# Shaping a nanobody against a clostridial DUF4318 protein

A lysine at the very end of the target sequence offers a binder a long, charged side chain and an accessible stretch of backbone. It borders a site of β-strands and loops where isoleucines lie among charged residues. The target is a DUF4318 domain-containing protein from Clostridium, possibly a single domain of it, and the binder is a 118-residue nanobody.

Target sequence: MKLFRKTFVVELKDSLQYPSANTICDTILKQESNVEFISKEKPVIFKLDNVIYEVKITMARGGYELACKEIK

Starting nanobody: QVQLVESGGGLVQAGGSLRLSCVVSGSTISDNLMGWYRQAPGKQRELVAAILPSGNTIYVDSVKGRFTISKDNAKKTVYLQMNSLKPEDTADYFCNLIQLGGNSESVWGQGTQVTVSS

The predicted pose of the binder on its target:
């Protein structure tokens, strides 16, 4: 049984630039090997471990980050 | 075996409307992720809209407010209502079924062409 993640954060290599859809997809693939993309343009949407996530771009103290939130 | 058949494409003037239908045979649609994708010449196939088993919908930003995905589980049919059409919506439109759970499988229709003239 895999742990369910309702929301999780993926860090950007260059957090000072607003990420393109390509940058988002590449970043997620580097962190998660078992990803199936449903949308590769904004909003970026992917399936991981039978959970569907939508990627939100958020501003954190150190710059932009990717907030992956479950949608159902 | 699962088959998806799209219909409703055609030629329409900018600002016009079309309604696409996708009839599914060989499976239910209630527990599956149903979607519409499109592919313009020389471009990659991209998501347009999706509807989850819950009934929740997803739209790409370029179609929000203009397109509406819906389904009728009893008729095994998925719809895409396309309003305020623009020339950039010109593409081959494909219905997609993704089985959720276990060993995910994706099934595609053969497509229906939408052409929006200026």
């Amino acid at each position: 049984m895999k742990l369910f993640r309702k929301t999780f954060v993926v860090e950007l290599k260059d957090s000072l630039q607003y990420p393109s859809a390509n940058t988002i997809c590449d970043t997620i693939l580097k962190q998660e090997s078992n990803v199936e993309f449903i949308s590769k343009e904004k909003p970026v949407i992917f399936k991981l471990d039978n959970v569907i996530y939508e990627v939100k771009i958020t501003m954190a103290r150190g710059g932009y980050e990717l907030a992956c939130k479950e949608i159902k | 075996q699962v088959q998806l058949v799209e219909s409703g494409g055609g030629l329409v003037q900018a600002g016009g409307s079309l309604r696409l239908s996708c009839v599914v045979s060989g499976s239910t649609i209630s527990d599956n992720l149903m979607g519409w994708y499109r592919q313009a010449p020389g471009k990659q196939r991209e998501l347009v809209a999706a509807i989850l088993p819950s009934g929740n919908t997803i739209y790409v930003d370029s179609v929000k407010g203009r397109f509406t995905i819906s389904k009728d589980n009893a008729k095994k049919t998925v719809y895409l209502q396309m309003n305020s059409l623009k020339p950039e919506d010109t593409a081959d439109y494909f219905c997609n079924l993704i089985q959720l759970g276990g060993n995910s499988e994706s099934v595609w229709g053969q497509g229906t062409q939408v052409t929006v003239s200026s």

Numbering is sequential along each chain and follows no antibody scheme. All structures and binding changes here are computed, with each variant judged by its predicted interface, and none is measured.

At the start, the nanobody's L33 (CDR1) and L47 (framework) rest on target I38, whose backbone forms a hydrogen bond with framework Y37. In CDR2, L52 lies against target I71 and K72, S54 bonds to the K72 backbone, and I58 covers target I45. L100 in CDR3 meets target I52. Every swap is made in the nanobody, and each variant is built on and compared with the current lead, the best design so far.

## 1. Q99P+S106N

With Q99P+S106N in CDR3, the nanobody is predicted to bind much more tightly. Q99 only grazes target K47, whereas P99 makes a backbone hydrogen bond to it. N106 reaches target E36 with a hydrogen bond, where serine has no lasting contact. Proline may steady the loop while the longer amide spans the gap, though their contributions cannot be separated. This variant becomes the current lead.

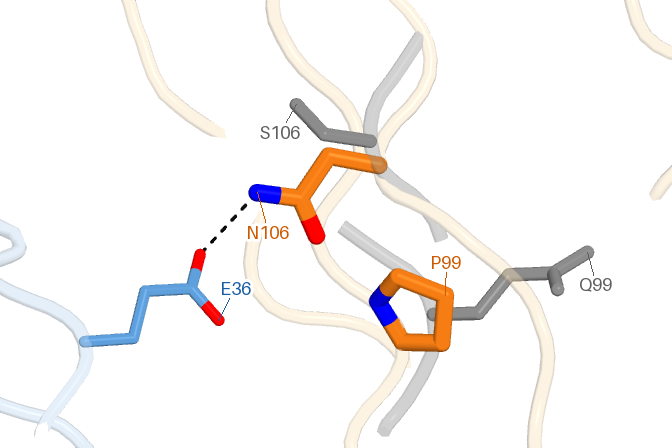
Q99P+S106N near target E36, with old side chains in gray, new ones in orange and target residues in blue. Only one of the repeated predictions is pictured each time, with dashes for its possible hydrogen bonds; the text goes by what most predictions agree on, which may be fewer bonds.

## 2. D31E+S54G

D31E+S54G leaves predicted affinity essentially unchanged. Position 31 in CDR1 stays clear of the target with either acid. Glycine at 54 gives up the serine's hydrogen bond to the backbone of target K72, and the binder's L33 shifts from target I38 to I52. The serine bond therefore seems dispensable. Neither swap is kept.

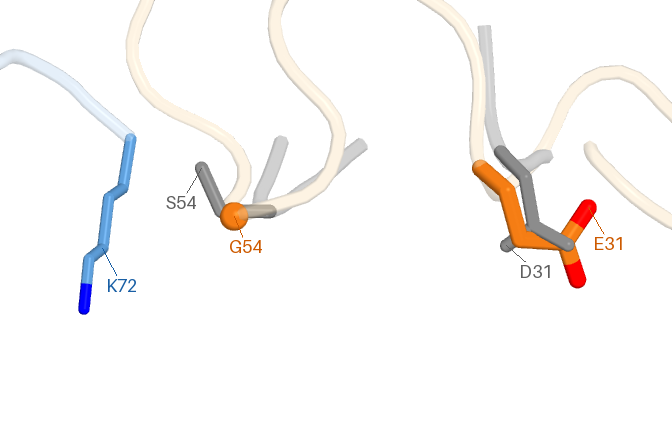
S54G and D31E, shown with target K72.

## 3. L52A+N56Y+P99Y

L52A+N56Y+P99Y is about as likely to bind as the current lead, by the model. Alanine loses most of the leucine's packing on target I52, I71 and K72. Y56 trades a bond to the K72 backbone for packing and a hydrogen bond on target E54, while Y99 loses the bond to target K47. Contacts with target I38 fade as others form at P43 and K42. Gains and losses may cancel, and the lead stands.

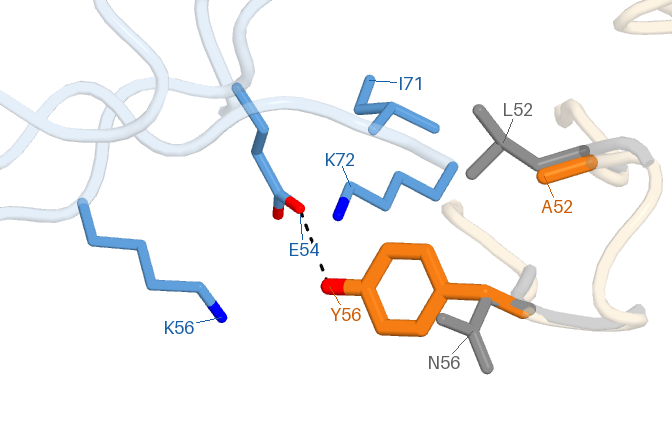
N56Y and L52A with target E54, K56, I71 and K72, the old binder laid onto the new pose.

## 4. S54G+N56T+E105P

The modelled interface improves with S54G+N56T+E105P. Like the asparagine, T56 bonds to the backbone of target K72, but it adds a hydrogen bond between the two main chains. G54 again surrenders the serine's bond, L33 again moves to target I52, and position 105 in CDR3 has no stable contact before or after. Threonine favors extended backbones and may suit this pairing, although no swap is isolated. All three pass into the new lead.

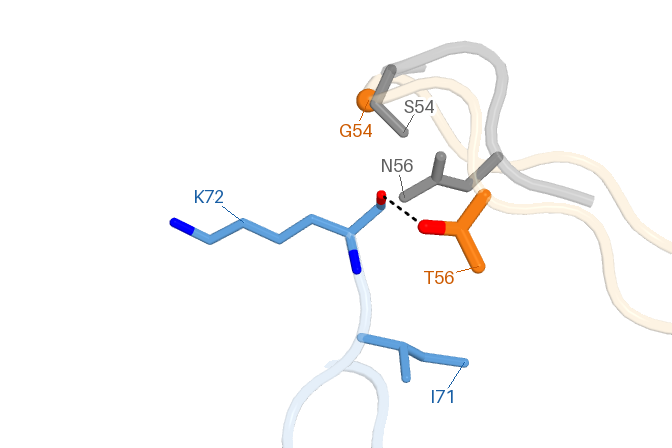
N56T and S54G beside target I71 and K72.

## 5. L100E+G102N

L100E+G102N, both in CDR3, is expected to reduce affinity. Glutamate abandons the leucine's packing on target I52, and N102 only brushes target K47, D49 and N50. The binder's G101 gains backbone bonds to K47 and N50, but its L33 leaves target I52 and its I98 leaves K47. The new bonds apparently cannot repay the lost nonpolar packing.

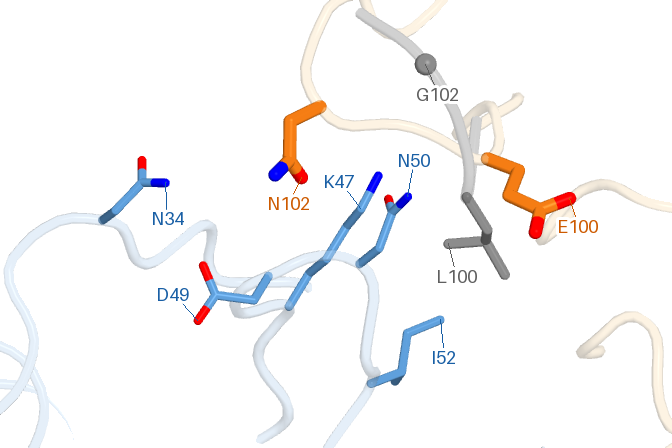
L100E+G102N among target N34, K47, D49, N50 and I52.

## 6. L52M+L100Q

The L52M+L100Q variant is expected to be a much weaker binder. Methionine keeps the leucine's contacts with target I52, I71 and K72, but Q100 comes off I52. The packing of the binder's L33 and I98 is lost too, along with the main-chain pairing at T56. A neutral polar residue at 100 thus shows the same retreat as a charged one, suggesting that target I52 needs a hydrophobic partner there. Methionine may add to the damage.

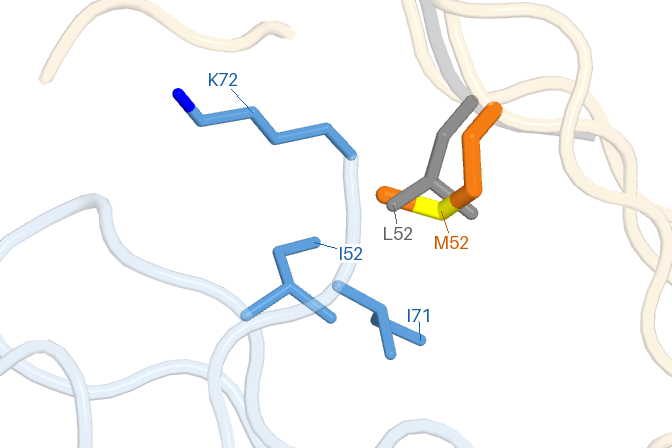
L52M against target I52, I71 and K72.

## 7. L33V+I58Y

L33V+I58Y makes the nanobody far less likely to bind, by the model. In the current lead, L33 rests on target I52 and I58 on target I45 and I71. The variant has no reliable placement, so its contacts cannot be read. Valine might be too short or tyrosine too bulky, and this pair alone cannot distinguish the two.

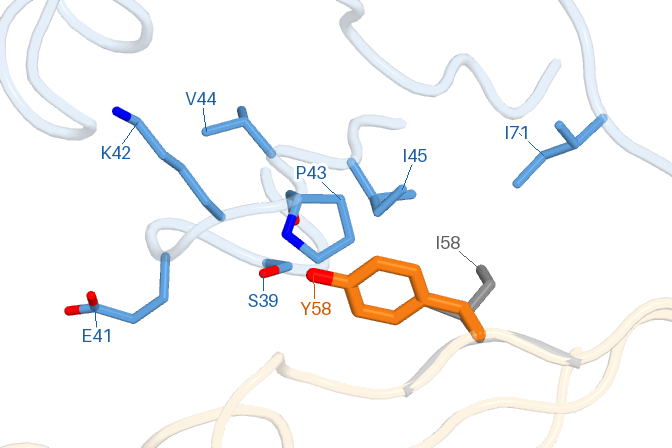
I58Y laid onto the earlier pose, with target S39, E41, K42, P43, V44, I45 and I71.

## 8. I58L+G102P

I58L+G102P is predicted to bind more weakly. Leucine preserves the contacts with target I45 and I71, proline loses the glycine's faint touch on target N50, and the binder's I98 gains packing on target I38. These small changes do not explain the decline. Losing β-branching at 58 or flexibility at 102 could be responsible.

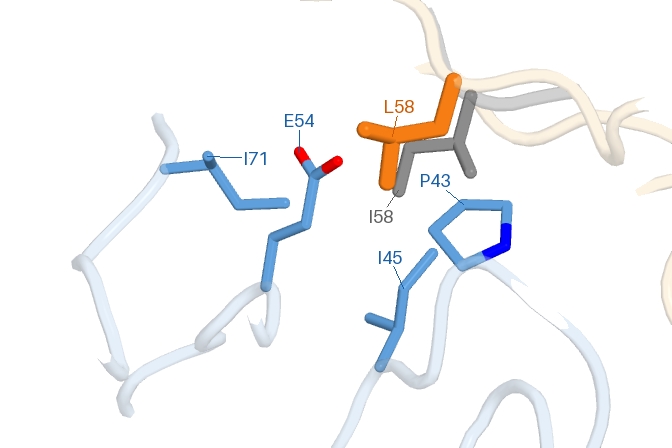
I58L with target P43, I45, E54 and I71.

## 9. L33A+I58W+L100W

With L33A+I58W+L100W, the modelled interface deteriorates sharply. The swaps replace both L33 and L100, which pack on target I52, as well as I58, which covers target I45 and I71. No trustworthy complex emerges. Tryptophan is hydrophobic, but its broad, rigid rings may fit poorly where aliphatic chains sit, and alanine removes most of the reach at 33.

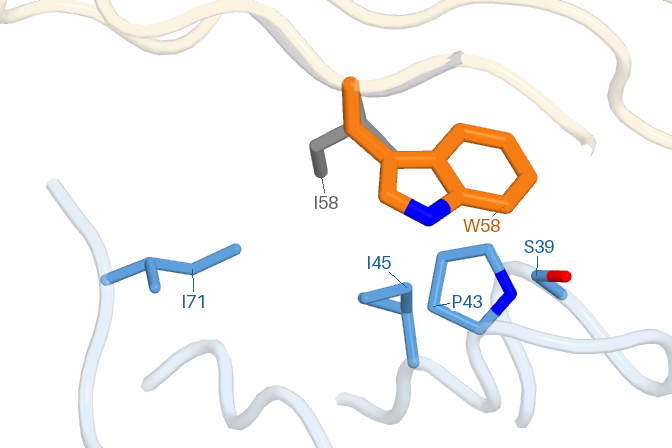
I58W laid onto the earlier pose, near target S39, P43, I45 and I71.

## 10. T57P+P99L+G102W

T57P+P99L+G102W is expected to reduce affinity greatly. In the lead, T57 has no steady contact, P99 bonds through its backbone to target K47, and G102 skims target N50. The variant's position is too uncertain to interpret. Adding a proline beside T56, removing one from CDR3 and replacing a glycine could each disturb a loop's shape.

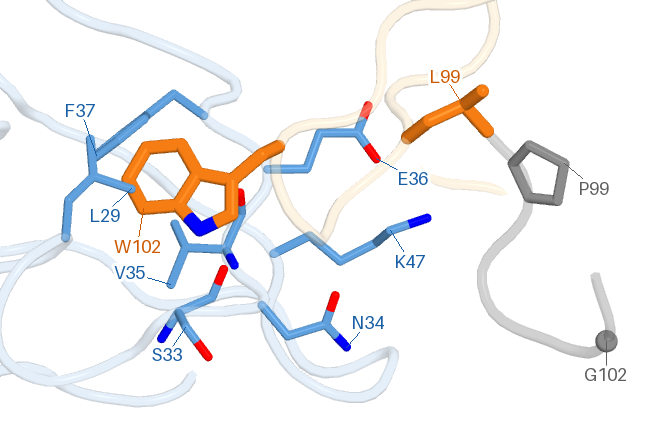
P99L and G102W laid onto the earlier pose, with target L29, S33, N34, V35, E36, F37 and K47.

## 11. L33V+G55D

For L33V+G55D, predicted binding holds roughly level. Valine still packs on target I52, and the binder's I98 picks up target I38. D55 in CDR2 stays as marginal to target K72 as glycine, despite its complementary charge. Since valine is tolerated here, I58Y becomes the likelier cause of the loss in variant 7. The lead is unchanged.

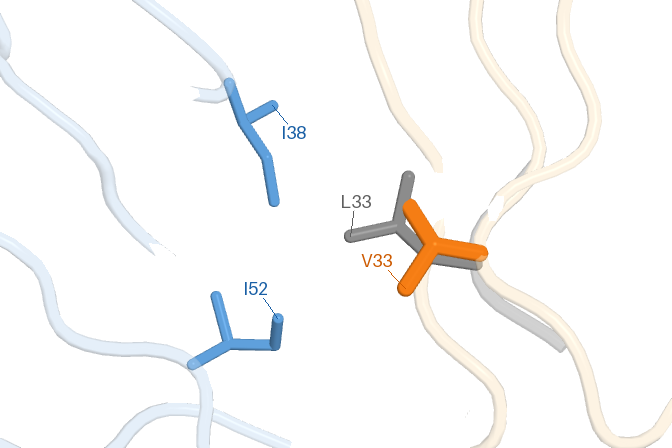
L33V beside target I38 and I52.

## 12. L52F+G102P

L52F+G102P is predicted to bind far more weakly. Phenylalanine retains contact with target I52, I71 and K72, and P102 remains at the fringe of target N50. However, the binder loses its Y37 bond to target I38, its T56 main-chain pairing with K72 and its I98 packing on K47, with I98 meeting I38 instead. The drop exceeds that of variant 8, which shares G102P, so the ring may be prying the surfaces apart.

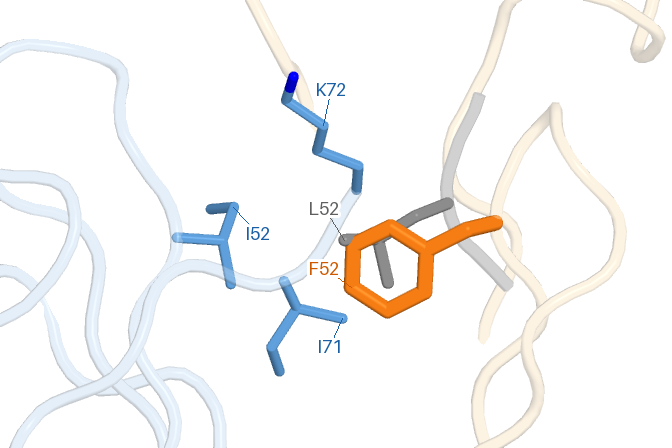
L52F against target I52, I71 and K72.

## 13. I58P+Y59V+I98G

By the model, I58P+Y59V+I98G is much less likely to bind. The nanobody adopts a different pose, with P58 on target L16 instead of I45 and I71. V59 loses the tyrosine's light touch on target P43, and G98, with no side chain to lay along target K47, merely grazes target Y64. Removing two packing residues together plausibly unseats the original arrangement.

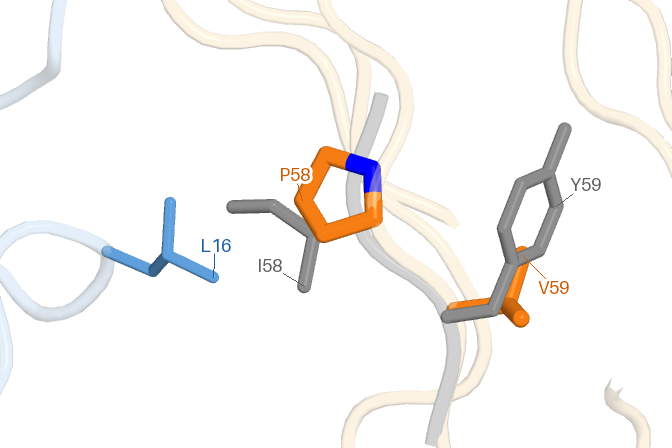
I58P and Y59V with target L16, the old binder laid onto the new pose.

## 14. L33Y+G54D

L33Y+G54D is expected to be a weaker binder. Tyrosine leaves target I52 to pack on target E36 and I38 and hydrogen-bond to E36, while D54 loses the glycine's slight contact with target K72. The whole pose changes, so the tyrosine's new contacts belong to a different and apparently less favorable fit.

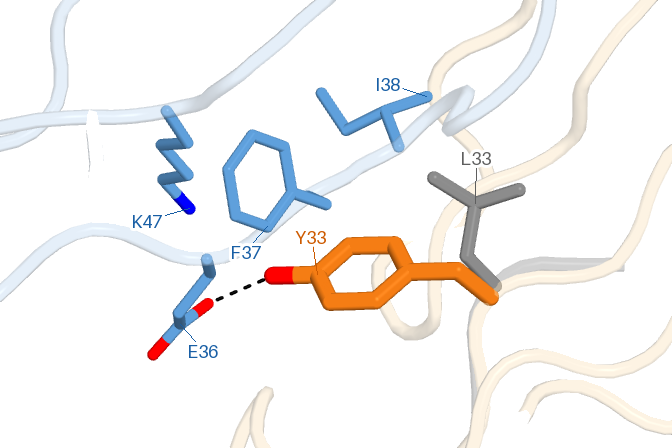
L33Y with target E36, F37, I38 and K47, the old binder laid onto the new pose.

## 15. L33Y+T56N+P99W

The modelled interface deteriorates severely under L33Y+T56N+P99W. The replaced residues supply packing on target I52, main-chain pairing with K72 and a backbone bond to K47, and the variant finds no dependable pose. Asparagine at 56 is compatible with the earlier leads, so the two aromatics are more suspect, though neither is tested alone.

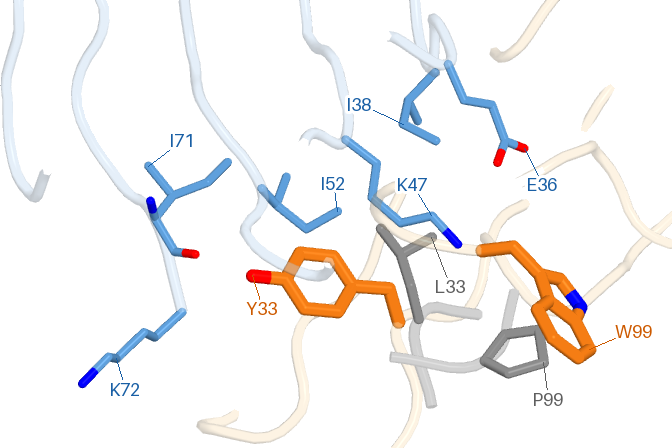
L33Y and P99W laid onto the earlier pose, with target E36, I38, K47, I52, I71 and K72.

## 16. L52Y+G102Q

With L52Y+G102Q, predicted affinity falls steeply. The lead's L52 nestles against target I52, I71 and K72, and G102 lies near target N50, but the variant cannot be placed with confidence. The result fits limited room at binder position 52, although every larger residue tried there comes with a CDR3 swap that could share the blame.

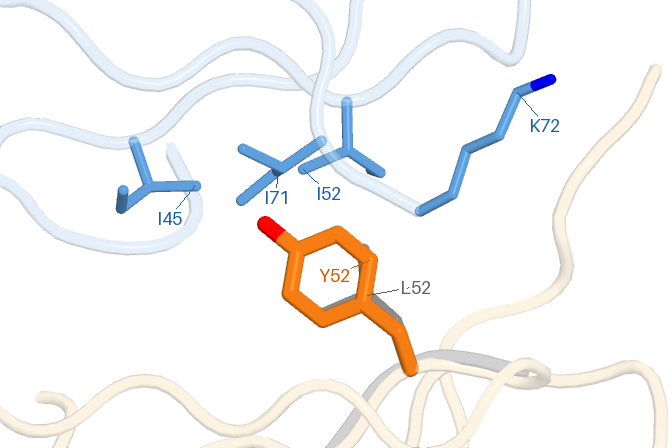
L52Y laid onto the earlier pose, near target I45, I52, I71 and K72.

## 17. I58V+G101S

I58V+G101S is expected to enhance affinity. Valine keeps the packing on target I45 and lets go of I71. S101, like glycine, only skims target N50, but the neighboring G102 now makes a backbone hydrogen bond to it. A smaller β-branched residue may let the nanobody settle, or serine may help shape CDR3. Both swaps are carried forward.

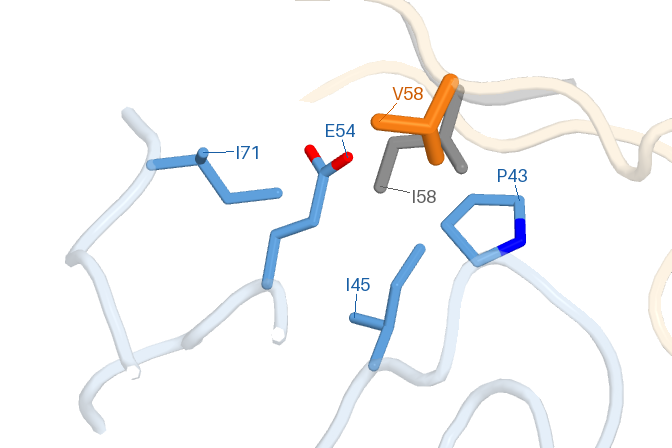
I58V with target P43, I45, E54 and I71.

## What the target asks of a binder

Variant 17 is the best design overall and is predicted to bind far more tightly than the start. It carries S54G+N56T+I58V+Q99P+G101S+E105P+S106N.

Final nanobody: QVQLVESGGGLVQAGGSLRLSCVVSGSTISDNLMGWYRQAPGKQRELVAAILPGGTTVYVDSVKGRFTISKDNAKKTVYLQMNSLKPEDTADYFCNLIPLSGNSPNVWGQGTQVTVSS

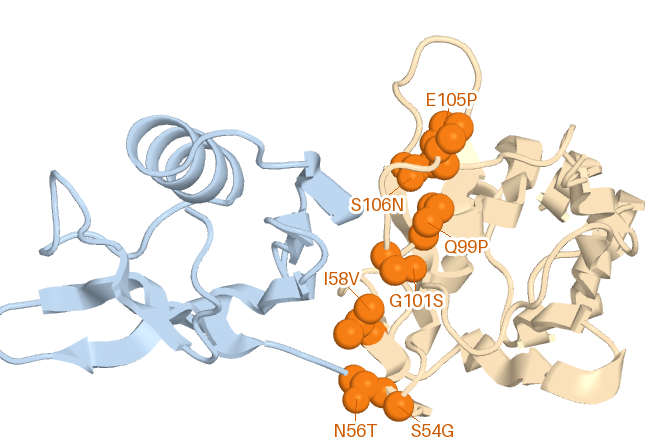
The final complex, with the target in pale blue, the binder in pale orange and side chains that differ from the start as orange spheres.

The predictions favor modest aliphatic side chains over the target's isoleucines. On the binder, that means leucine or valine at 33 and leucine at 100 against target I52, leucine at 52 against I52, I71 and K72, and valine at 58 on I45. Framework L47 covers target I38 and S39, while I98 lies along target K47.

Around this packing, the favored design makes hydrogen bonds that mostly involve backbone. Its Y37 bonds to target I38, T56 to K72, D61 to K42, P99 to K47 and G102 to N50, while N106 pairs with E36. Because the swaps come in groups, these preferences are inferences.

The predictions argue against aromatics at binder positions 33, 52 and 58, polar residues at 100, and replacing the glycine at 102. Added acids near target K72 show no benefit. Above all, they favor side chains compact enough to cover the hydrophobic patch while leaving the backbone hydrogen bonds within reach.